# Designing an antibody Fv against a PqqD family protein

The target, a PqqD family protein from Bacillota: MSNIKVDRKGIVMIFIKDKDTEYRIDKEEFGCSIRGKGVYIEGNATVYTILEMYSNTKSVEKVVLGLKEQEEFFESDIMEMLDSVSRQFQDAGVFEEFCLAIKEFHDRNH

The starting Fv, numbered sequentially along each chain: VH: QVQLQESGPGLVKPSETLSLTCSVSGGSIRAFDWTWIRQPPGKGLEWVGYISQTGRTNYNPSLKSRITISVAPSKNHFSLELTSMTAADTAVYYCARGPLLFPDTFGYWGQGTLVTVSS VL: DIVMTQSPVSLPVTPGEPASISCNSSQSLVRRAGNNLLDWYLQKPGQSPKLMIYLASIRYFGVPDRFSGSGSGTDFTLKISRVEAEDVGVYYCMQNLQSPYTFGPGTRVDIK

This is the structural model for those sequences.
Amino acid sequence: MSNIKVDRKGIVMIFIKDKDTEYRIDKEEFGCSIRGKGVYIEGNATVYTILEMYSNTKSVEKVVLGLKEQEEFFESDIMEMLDSVSRQFQDAGVFEEFCLAIKEFHDRNH
Amino acid sequence: QVQLQESGPGLVKPSETLSLTCSVSGGSIRAFDWTWIRQPPGKGLEWVGYISQTGRTNYNPSLKSRITISVAPSKNHFSLELTSMTAADTAVYYCARGPLLFPDTFGYWGQGTLVTVSS
Amino acid sequence: DIVMTQSPVSLPVTPGEPASISCNSSQSLVRRAGNNLLDWYLQKPGQSPKLMIYLASIRYFGVPDRFSGSGSGTDFTLKISRVEAEDVGVYYCMQNLQSPYTFGPGTRVDIK
């Protein structure tokens, strides 16, 4: 089951509620654009895939599993991706719950 | 730390094909977009193109018909092929990578490798 | 293609003094929510370029706070509040709004 939405111009988007903020993520040719909390961020296609999986599951563990099985990423790639994106989201002050969940996943699997 | 290293021939004859490899160490290749940039001696920088993690390519139109950028994930490297070399293609060639957010902001660069086209 | 220009071509400086470099684009570099898709790179003698500033004004990790970027639309400025000897090299602006991404011709900063 997917949280993907398409507007009448064919723009594919997803929404993620994280703490008190609802973020809009639009699929773009270059990857994705992310809006919320007064911030505009661009990501590559990998970021879109991570956020799409997170929007459907709200579970970092399930995102990791999905990246291994559905996208065939190696675990070392996944850990690097999650570390990189969480640091950048933290620096921008966005996705607080997601970033915390990544830290907790890391602590369990160090 | 992630390190990028270009390798390939330093000298190429006119009309031949250049083949360069960028080896990636200390990090993953599969999650990121990978870019080639070149610099003729004593001149400015020119963006050559990139390959995305999904395999999509975007090439400078001035070179488009001559460029192939590809990834070899099992060897953790990516490559540039540039056909029909001329003197105008003499340059230092750099491989580069950006982060996952704002991925065309090139924070990581190789050392560069000089390629000279000479008859 | 978006044409990038820079001035001055060469900028001799005295250590401790400020420096200012201009970059101009042939069309606006603003995308959607007002972000200006412009980077600044420093290439020190004999080295690869290094990212200094992105999104016109955000310092890259590890870049000293004496460096600042400003501007919007088509006109951009890199400032060094107090030049140090290690700041010598060629500064390039680059737009990444649309392919092909294009660099300015560079500004050479040298100590007098």
């Amino acid at each position: 089951m997917s949280n993907i939405k398409v507007d009448r111009k064919g723009i594919v988007m997803i929404f993620i509620k994280d703490k008190d903020t609802e973020y809009r993520i639009d699929k773009e040719e270059f990857g994705c654009s992310i809006r919320g909390k007064g911030v505009y961020i661009e990501g590559n296609a990998t970021v879109y895939t991570i956020l799409e999986m997170y929007s459907n599951t709200k579970s970092v563990e399930k995102v990791v599993l999905g990246l291994k099985e559905q996208e065939e990423f190696f675990e070392s790639d996944i850990m690097e991706m999650l570390d990189s994106v969480s640091r950048q989201f933290q620096d921008a002050g966005v996705f607080e719950e997601f970033c915390l969940a990544i830290k907790e996943f890391h602590d369990r699997n160090h | 730390q992630v390190q990028l290293q270009e390798s390939g021939p330093g000298l190429v004859k006119p009309s031949e094909t250049l083949s360069l490899t960028c080896s990636v160490s200390g990090g993953s290749i599969r999650a990121f977009d990978w870019t080639w940039i070149r610099q003729p001696p004593g001149k400015g920088l020119e963006w050559v193109g990139y390959i995305s993690q999904t395999g999509r390519t975007n090439y400078n139109p001035s070179l488009k018909s001559r460029i192939t950028i590809s990834v070899a994930p099992s060897k953790n490297h990516f490559s540039l092929e540039l056909t029909s070399m001329t003197a105008a293609d003499t340059a230092v060639y750099y491989c580069a990578r950006g982060p996952l957010l704002f991925p065309d902001t090139f924070g990581y660069w190789g050392q560069g490798t000089l390629v000279t086209v000479s008859s | 293609d978006i044409v990038m220009t820079q001035s001055p071509v060469s900028l001799p400086v005295t250590p401790g003094e400020p420096a200012s470099i201009s970059c101009n684009s042939s069309q606006s570099l603003v995308r959607r929510a007002g972000n200006n898709l412009l980077d600044w790179y420093l290439q020190k003698p004999g080295q690869s370029p290094k990212l200094m500033i992105y999104l016109a004004s955000i310092r890259y990790f590890g870049v000293p706070d004496r460096f600042s970027g400003s501007g919007s639309g088509t006109d951009f400025t890199l400032k060094i509040s107090r030049v140090e000897a290690e700041d010598v090299g060629v500064y390039y602006c680059m737009q990444n709004l649309q392919s092909p991404y294009t660099f300015g011709p560079g500004t050479r900063v040298d100590i007098k």

All structures and effects described here are computed predictions, plausible but untested by experiment.

## Heavy-chain R to K at position 30; light-chain Y to D at position 60

Q: Evaluate this pair: is the predicted binder better, worse or equivalent?

A: Better, and both substitutions are carried forward. Heavy-chain K30 still lies against target F73 and hydrogen-bonds to the E71 backbone, but loses arginine's bond to the E72 backbone. Light-chain position 60 makes no lasting contact either way. The contacts do not explain the gain.

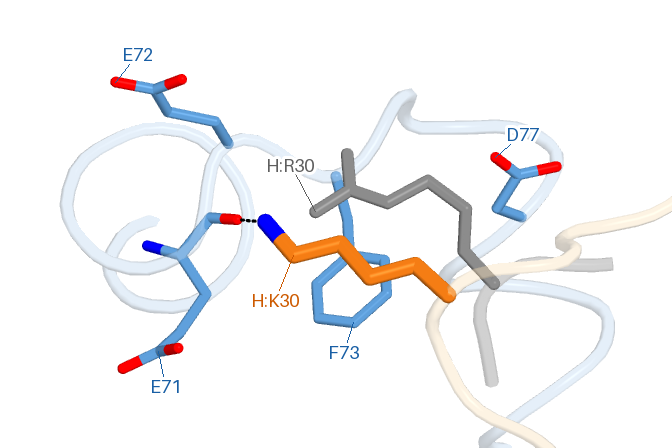
Heavy-chain R to K at position 30 beside target E71, E72, F73 and D77, with the old side chain gray, the new orange and target residues blue. The close-ups each come from a single predicted structure, whose polar contacts are dashed; the text goes by what most predictions agree on, which may be fewer bonds.

## Heavy-chain G to A at position 26, F to N at position 32 and F to V at position 102

Q: Do these substitutions hurt predicted binding?

A: Yes, severely, and they are dropped. In CDR-H3, V102 keeps the backbone bond to target E42 but loses phenylalanine's packing against I41 and E42. Heavy-chain N32 no longer rests on target E80, while position 26 remains peripheral. Losing two aromatic rings may be the cause, though neither change is isolated.

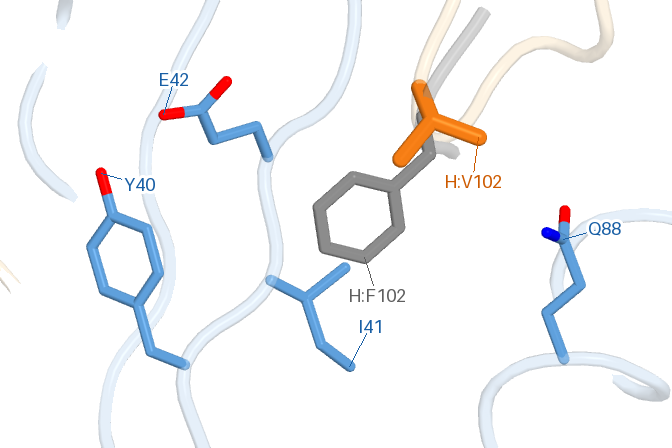
Heavy-chain F to V at position 102, with target Y40, I41, E42 and Q88.

## Light-chain Y to L at position 54

Q: Is complex formation predicted to be favoured or disfavoured by leucine here?

A: Disfavoured, so tyrosine stays. Neither residue holds a steady target contact from this framework position. Heavy-chain A31 loses its packing on target T46 and light-chain N35 gains packing on Y40, hinting at an indirect effect.

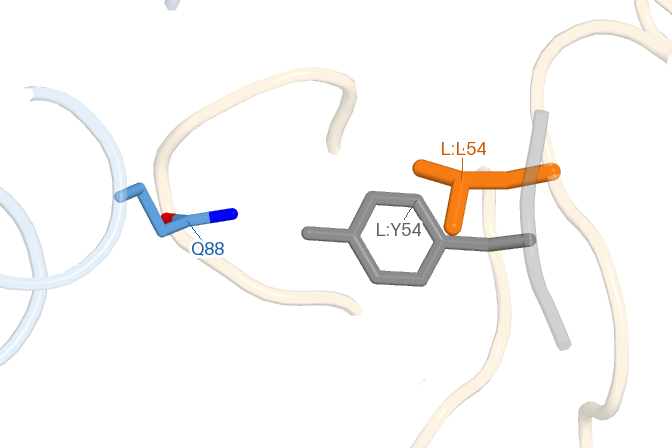
Light-chain Y to L at position 54, with target Q88.

## Heavy-chain Q to D at position 53

Q: Evaluate aspartate here: a better, worse or equivalent binder in the model?

A: Better, making this the best design so far. In CDR-H2, glutamine touches target A45 and hydrogen-bonds to T46. Aspartate adds bonds to N44 and the backbones of A45 and T46. Its short carboxylate probably suits this cluster of hydrogen-bond donors.

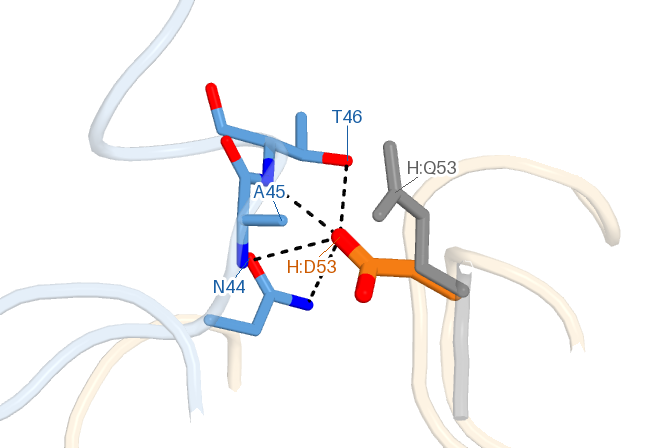
Heavy-chain Q to D at position 53, with target N44, A45 and T46.

## Heavy-chain D to Q at position 53 and P to Q at position 99; light-chain R to Y at position 31

Q: Does this combination hurt predicted binding?

A: No, it helps greatly, and all three are carried forward. In CDR-H3, Q99 adds a hydrogen bond to target Q88, which proline only touches. In CDR-L1, Y31 trades a salt bridge to target E42 for a hydrogen bond and adds packing on Y40. Heavy-chain Q53 gives up the N44 contacts. Since aspartate did better there alone, the other two substitutions plausibly drive the gain.

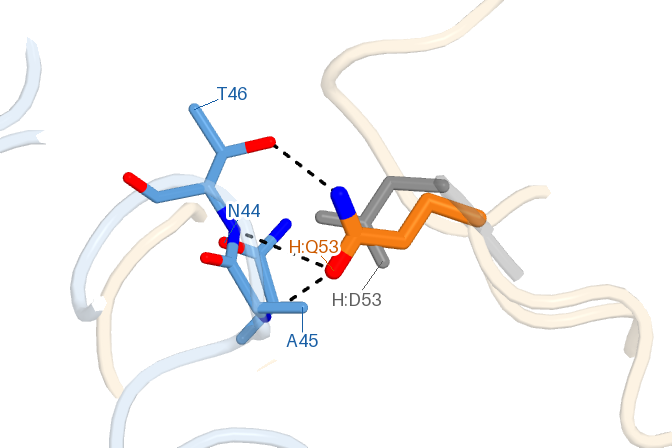
Heavy-chain D to Q at position 53, with target N44, A45 and T46.

## Light-chain Y to K at position 54

Q: Does the model favour or disfavour complex formation with lysine here?

A: It strongly disfavours it, so tyrosine stays. In the best design so far, light-chain Y54 hydrogen-bonds to target Q88. Lysine instead forms a salt bridge with D91 but sits near positively charged R87. Repulsion may contribute, as may heavy-chain L101 losing contact with target V85.

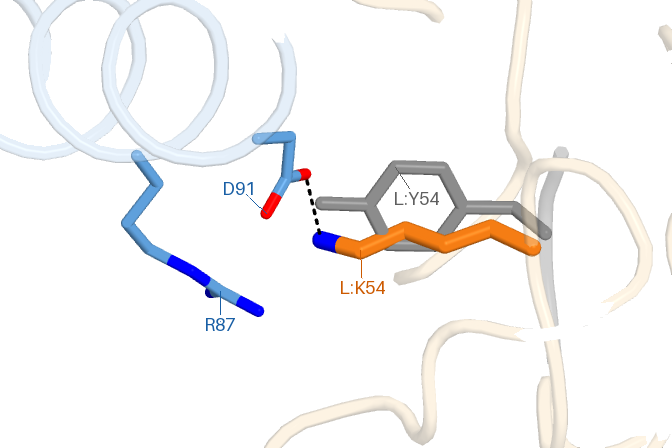
Light-chain Y to K at position 54, with target R87 and D91 and the old binder overlaid on the new pose.

## Heavy-chain A to I at position 31 and L to I at position 100; light-chain Y to I at position 54

Q: Evaluate these isoleucines: is the predicted binder better, worse or equivalent?

A: Much worse, and none is kept. Heavy-chain I31 retains alanine's contacts and adds target E80. Heavy-chain I100 exchanges target M81 for V47 and S84, while light-chain I54 loses the Q88 bond. Branching next to the backbone may fit poorly, but no single substitution can be blamed.

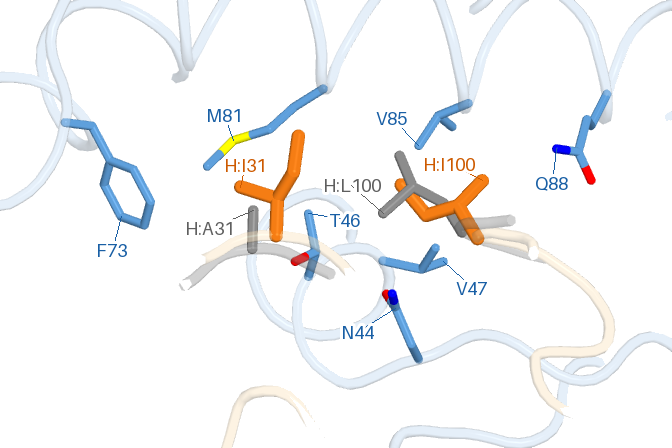
Heavy-chain L to I at position 100 and A to I at position 31, with target N44, T46, V47, F73, M81, V85 and Q88.

## Heavy-chain R to K at position 56

Q: Does lysine here hurt predicted binding?

A: No, it is essentially unchanged, and arginine stays. In CDR-H2, packing against target E29 and F30 gives way to a salt bridge with E29, apparently an even trade.

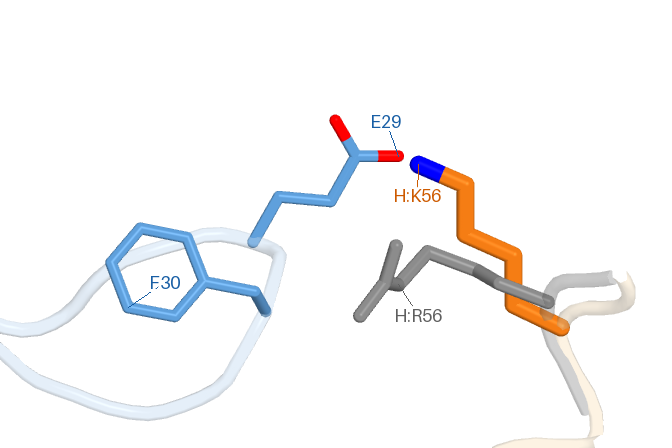
Heavy-chain R to K at position 56, with target E29 and F30.

## Heavy-chain K to D at position 30 and A to I at position 31

Q: Is modelled complex formation favoured or disfavoured by this pair?

A: Strongly disfavoured, so both are dropped. In CDR-H1, D30 still touches target F73 but cannot donate lysine's hydrogen bond to the E71 backbone, and it brings negative charge to an acidic patch. Neighbouring I31 adds contact with target D77. Either substitution could be responsible.

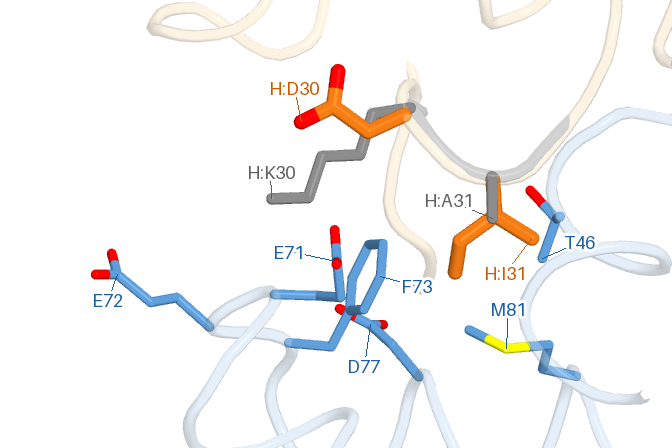
Heavy-chain A to I at position 31 and K to D at position 30, with target T46, E71, E72, F73, D77 and M81.

## Heavy-chain G to Q at position 26

Q: Evaluate glutamine here: a better, worse or equivalent binder in the model?

A: Equivalent, and glycine stays. Glycine only grazes target D77 and glutamine finds no steady partner, so this position probably contributes little.

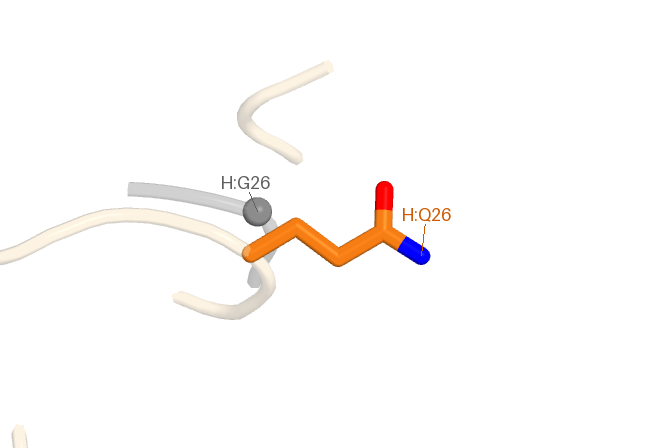
Heavy-chain G to Q at position 26, with no target residue close enough to draw.

## Heavy-chain A to W at position 31 and Y to K at position 108

Q: Do these substitutions hurt predicted binding?

A: No, it hardly changes, and neither is kept. Heavy-chain W31 preserves the backbone bonds to target N44 and T46, exchanging F73 for L67 and E71. Heavy-chain K108 loses only glancing contacts with target E80 and R87. Size alone therefore seems unlikely to explain the poor variants carrying I31.

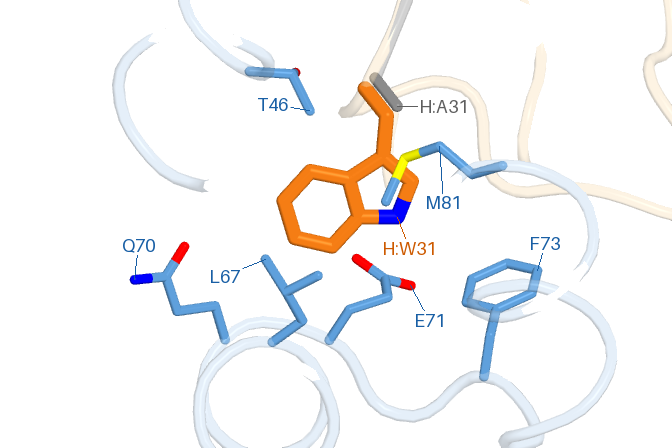
Heavy-chain A to W at position 31, with target T46, L67, Q70, E71, F73 and M81.

## Light-chain R to G at position 32

Q: Is complex formation predicted to be favoured or disfavoured by glycine here?

A: Neither, and arginine stays. Glycine gives up a hydrogen bond and packing with target Y40, but also removes a positive charge near target R35. These effects may cancel.

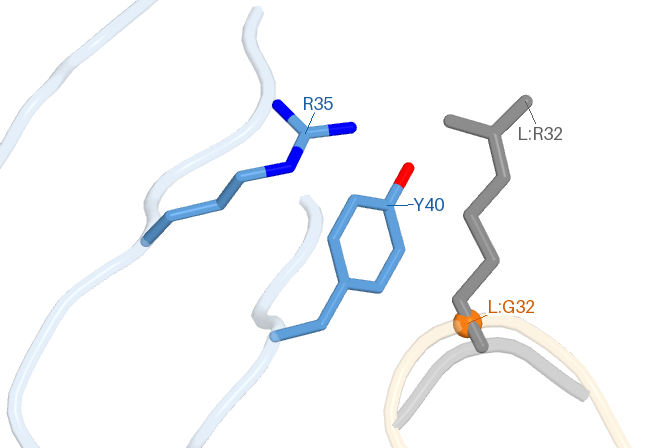
Light-chain R to G at position 32, with target R35 and Y40.

## Heavy-chain D to E at position 33

Q: Evaluate glutamate here: is the predicted binder better, worse or equivalent?

A: Equivalent, so aspartate stays. Aspartate brushes target N44 and glutamate brushes F30; the extra length finds no firm partner.

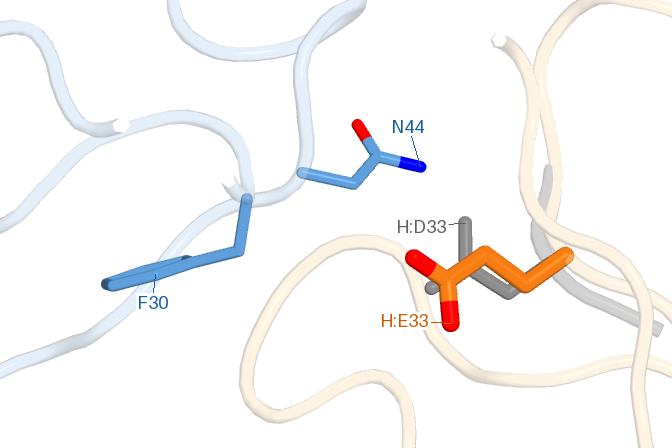
Heavy-chain D to E at position 33, with target F30 and N44.

## Heavy-chain G to L at position 27; light-chain R to Y at position 32 and I to L at position 58

Q: Does this combination hurt predicted binding?

A: Yes, and it is dropped. Light-chain Y32 keeps arginine's packing on target Y40 without its hydrogen bond, and light-chain L58 loses contact with target D91. Heavy-chain L27 remains marginal, while L100 slips off target V85. Since light-chain position 32 tolerates glycine, the other substitutions are likelier suspects.

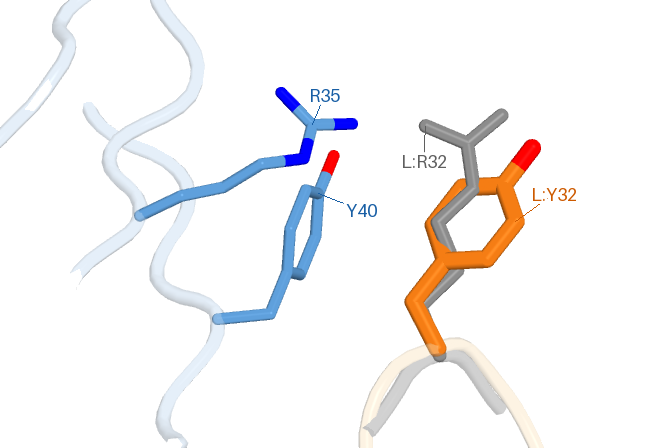
Light-chain R to Y at position 32, with target R35 and Y40.

## Light-chain Y to Q at position 31, N to E at position 35 and Y to D at position 54

Q: Does the model favour or disfavour complex formation with these substitutions?

A: Neither, and none is kept. Light-chain Q31 still touches target Y40 and hydrogen-bonds to E42. Light-chain E35 replaces a bond to the Y40 backbone with packing. Light-chain D54 loses the bond to target Q88, suggesting that this bond alone does not explain the earlier losses at position 54.

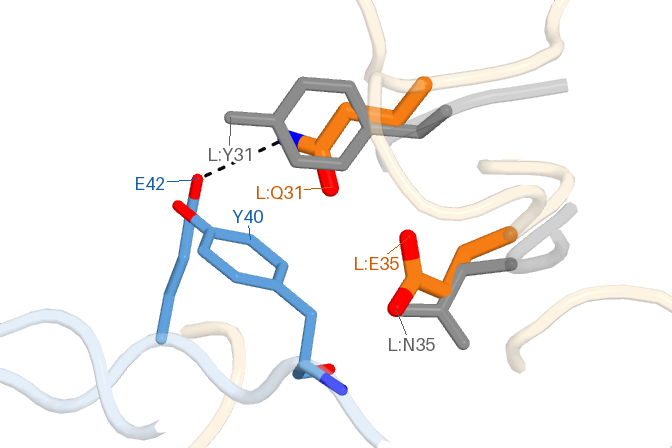
Light-chain Y to Q at position 31 and N to E at position 35, with target Y40 and E42.

## Heavy-chain R to N at position 56 and R to E at position 97

Q: Evaluate this pair: a better, worse or equivalent binder in the model?

A: Equivalent, so both arginines stay. Heavy-chain N56 hydrogen-bonds to target E29 in place of packing on E29 and F30. Heavy-chain E97 loses the salt bridge to target E80, though a new backbone bond from heavy-chain Q1 to E80 may compensate.

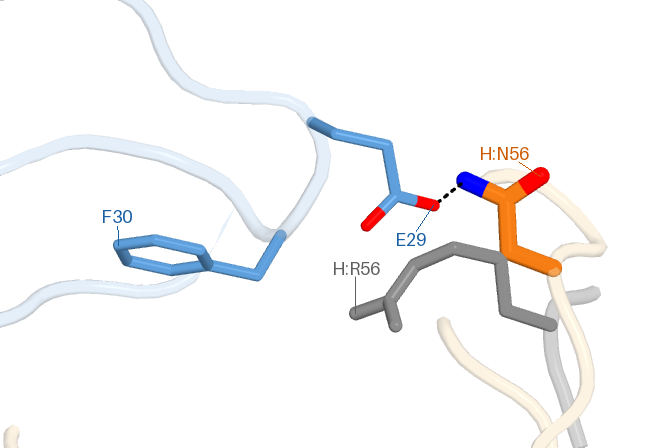
Heavy-chain R to N at position 56, with target E29 and F30.

## What this target wants from a binder

The best design overall carries heavy-chain K30 and Q99 with light-chain Y31 and D60. It has a confidently modelled interface and is predicted to bind far better than the start.

Its sequence: VH: QVQLQESGPGLVKPSETLSLTCSVSGGSIKAFDWTWIRQPPGKGLEWVGYISQTGRTNYNPSLKSRITISVAPSKNHFSLELTSMTAADTAVYYCARGQLLFPDTFGYWGQGTLVTVSS VL: DIVMTQSPVSLPVTPGEPASISCNSSQSLVYRAGNNLLDWYLQKPGQSPKLMIYLASIRDFGVPDRFSGSGSGTDFTLKISRVEAEDVGVYYCMQNLQSPYTFGPGTRVDIK

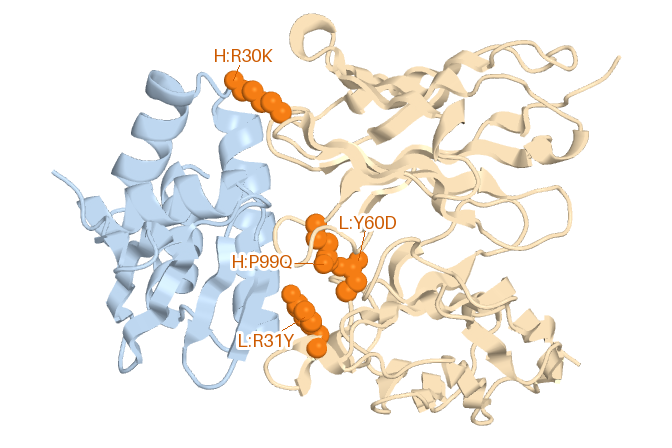
The whole final complex, with the target pale blue, the binder pale orange and side chains that differ from the start as orange spheres.

The predictions favour a hydrophobic CDR-H3 tip. Heavy-chain L100 and L101 cover target I41, V47, M81, V85 and F89, aromatic F102 rests on I41 and E42, and the loop's backbone bonds to E42 and N44.

Around this core, they favour hydrogen-bonding side chains: heavy-chain K30 for the target E71 backbone, Q99 for Q88, Q53 or D53 for A45 and T46, and light-chain Y31 for E42. Heavy-chain A31 anchors to target N44 and T46 through its backbone. Heavy-chain positions 26, 33 and 56 and light-chain position 32 appear tolerant.

The predictions argue against leucine or lysine at light-chain position 54. Less certainly, because these changes come only in combinations, they discourage heavy-chain D30, I31 and I100, and removing the rings of heavy-chain F32 and F102.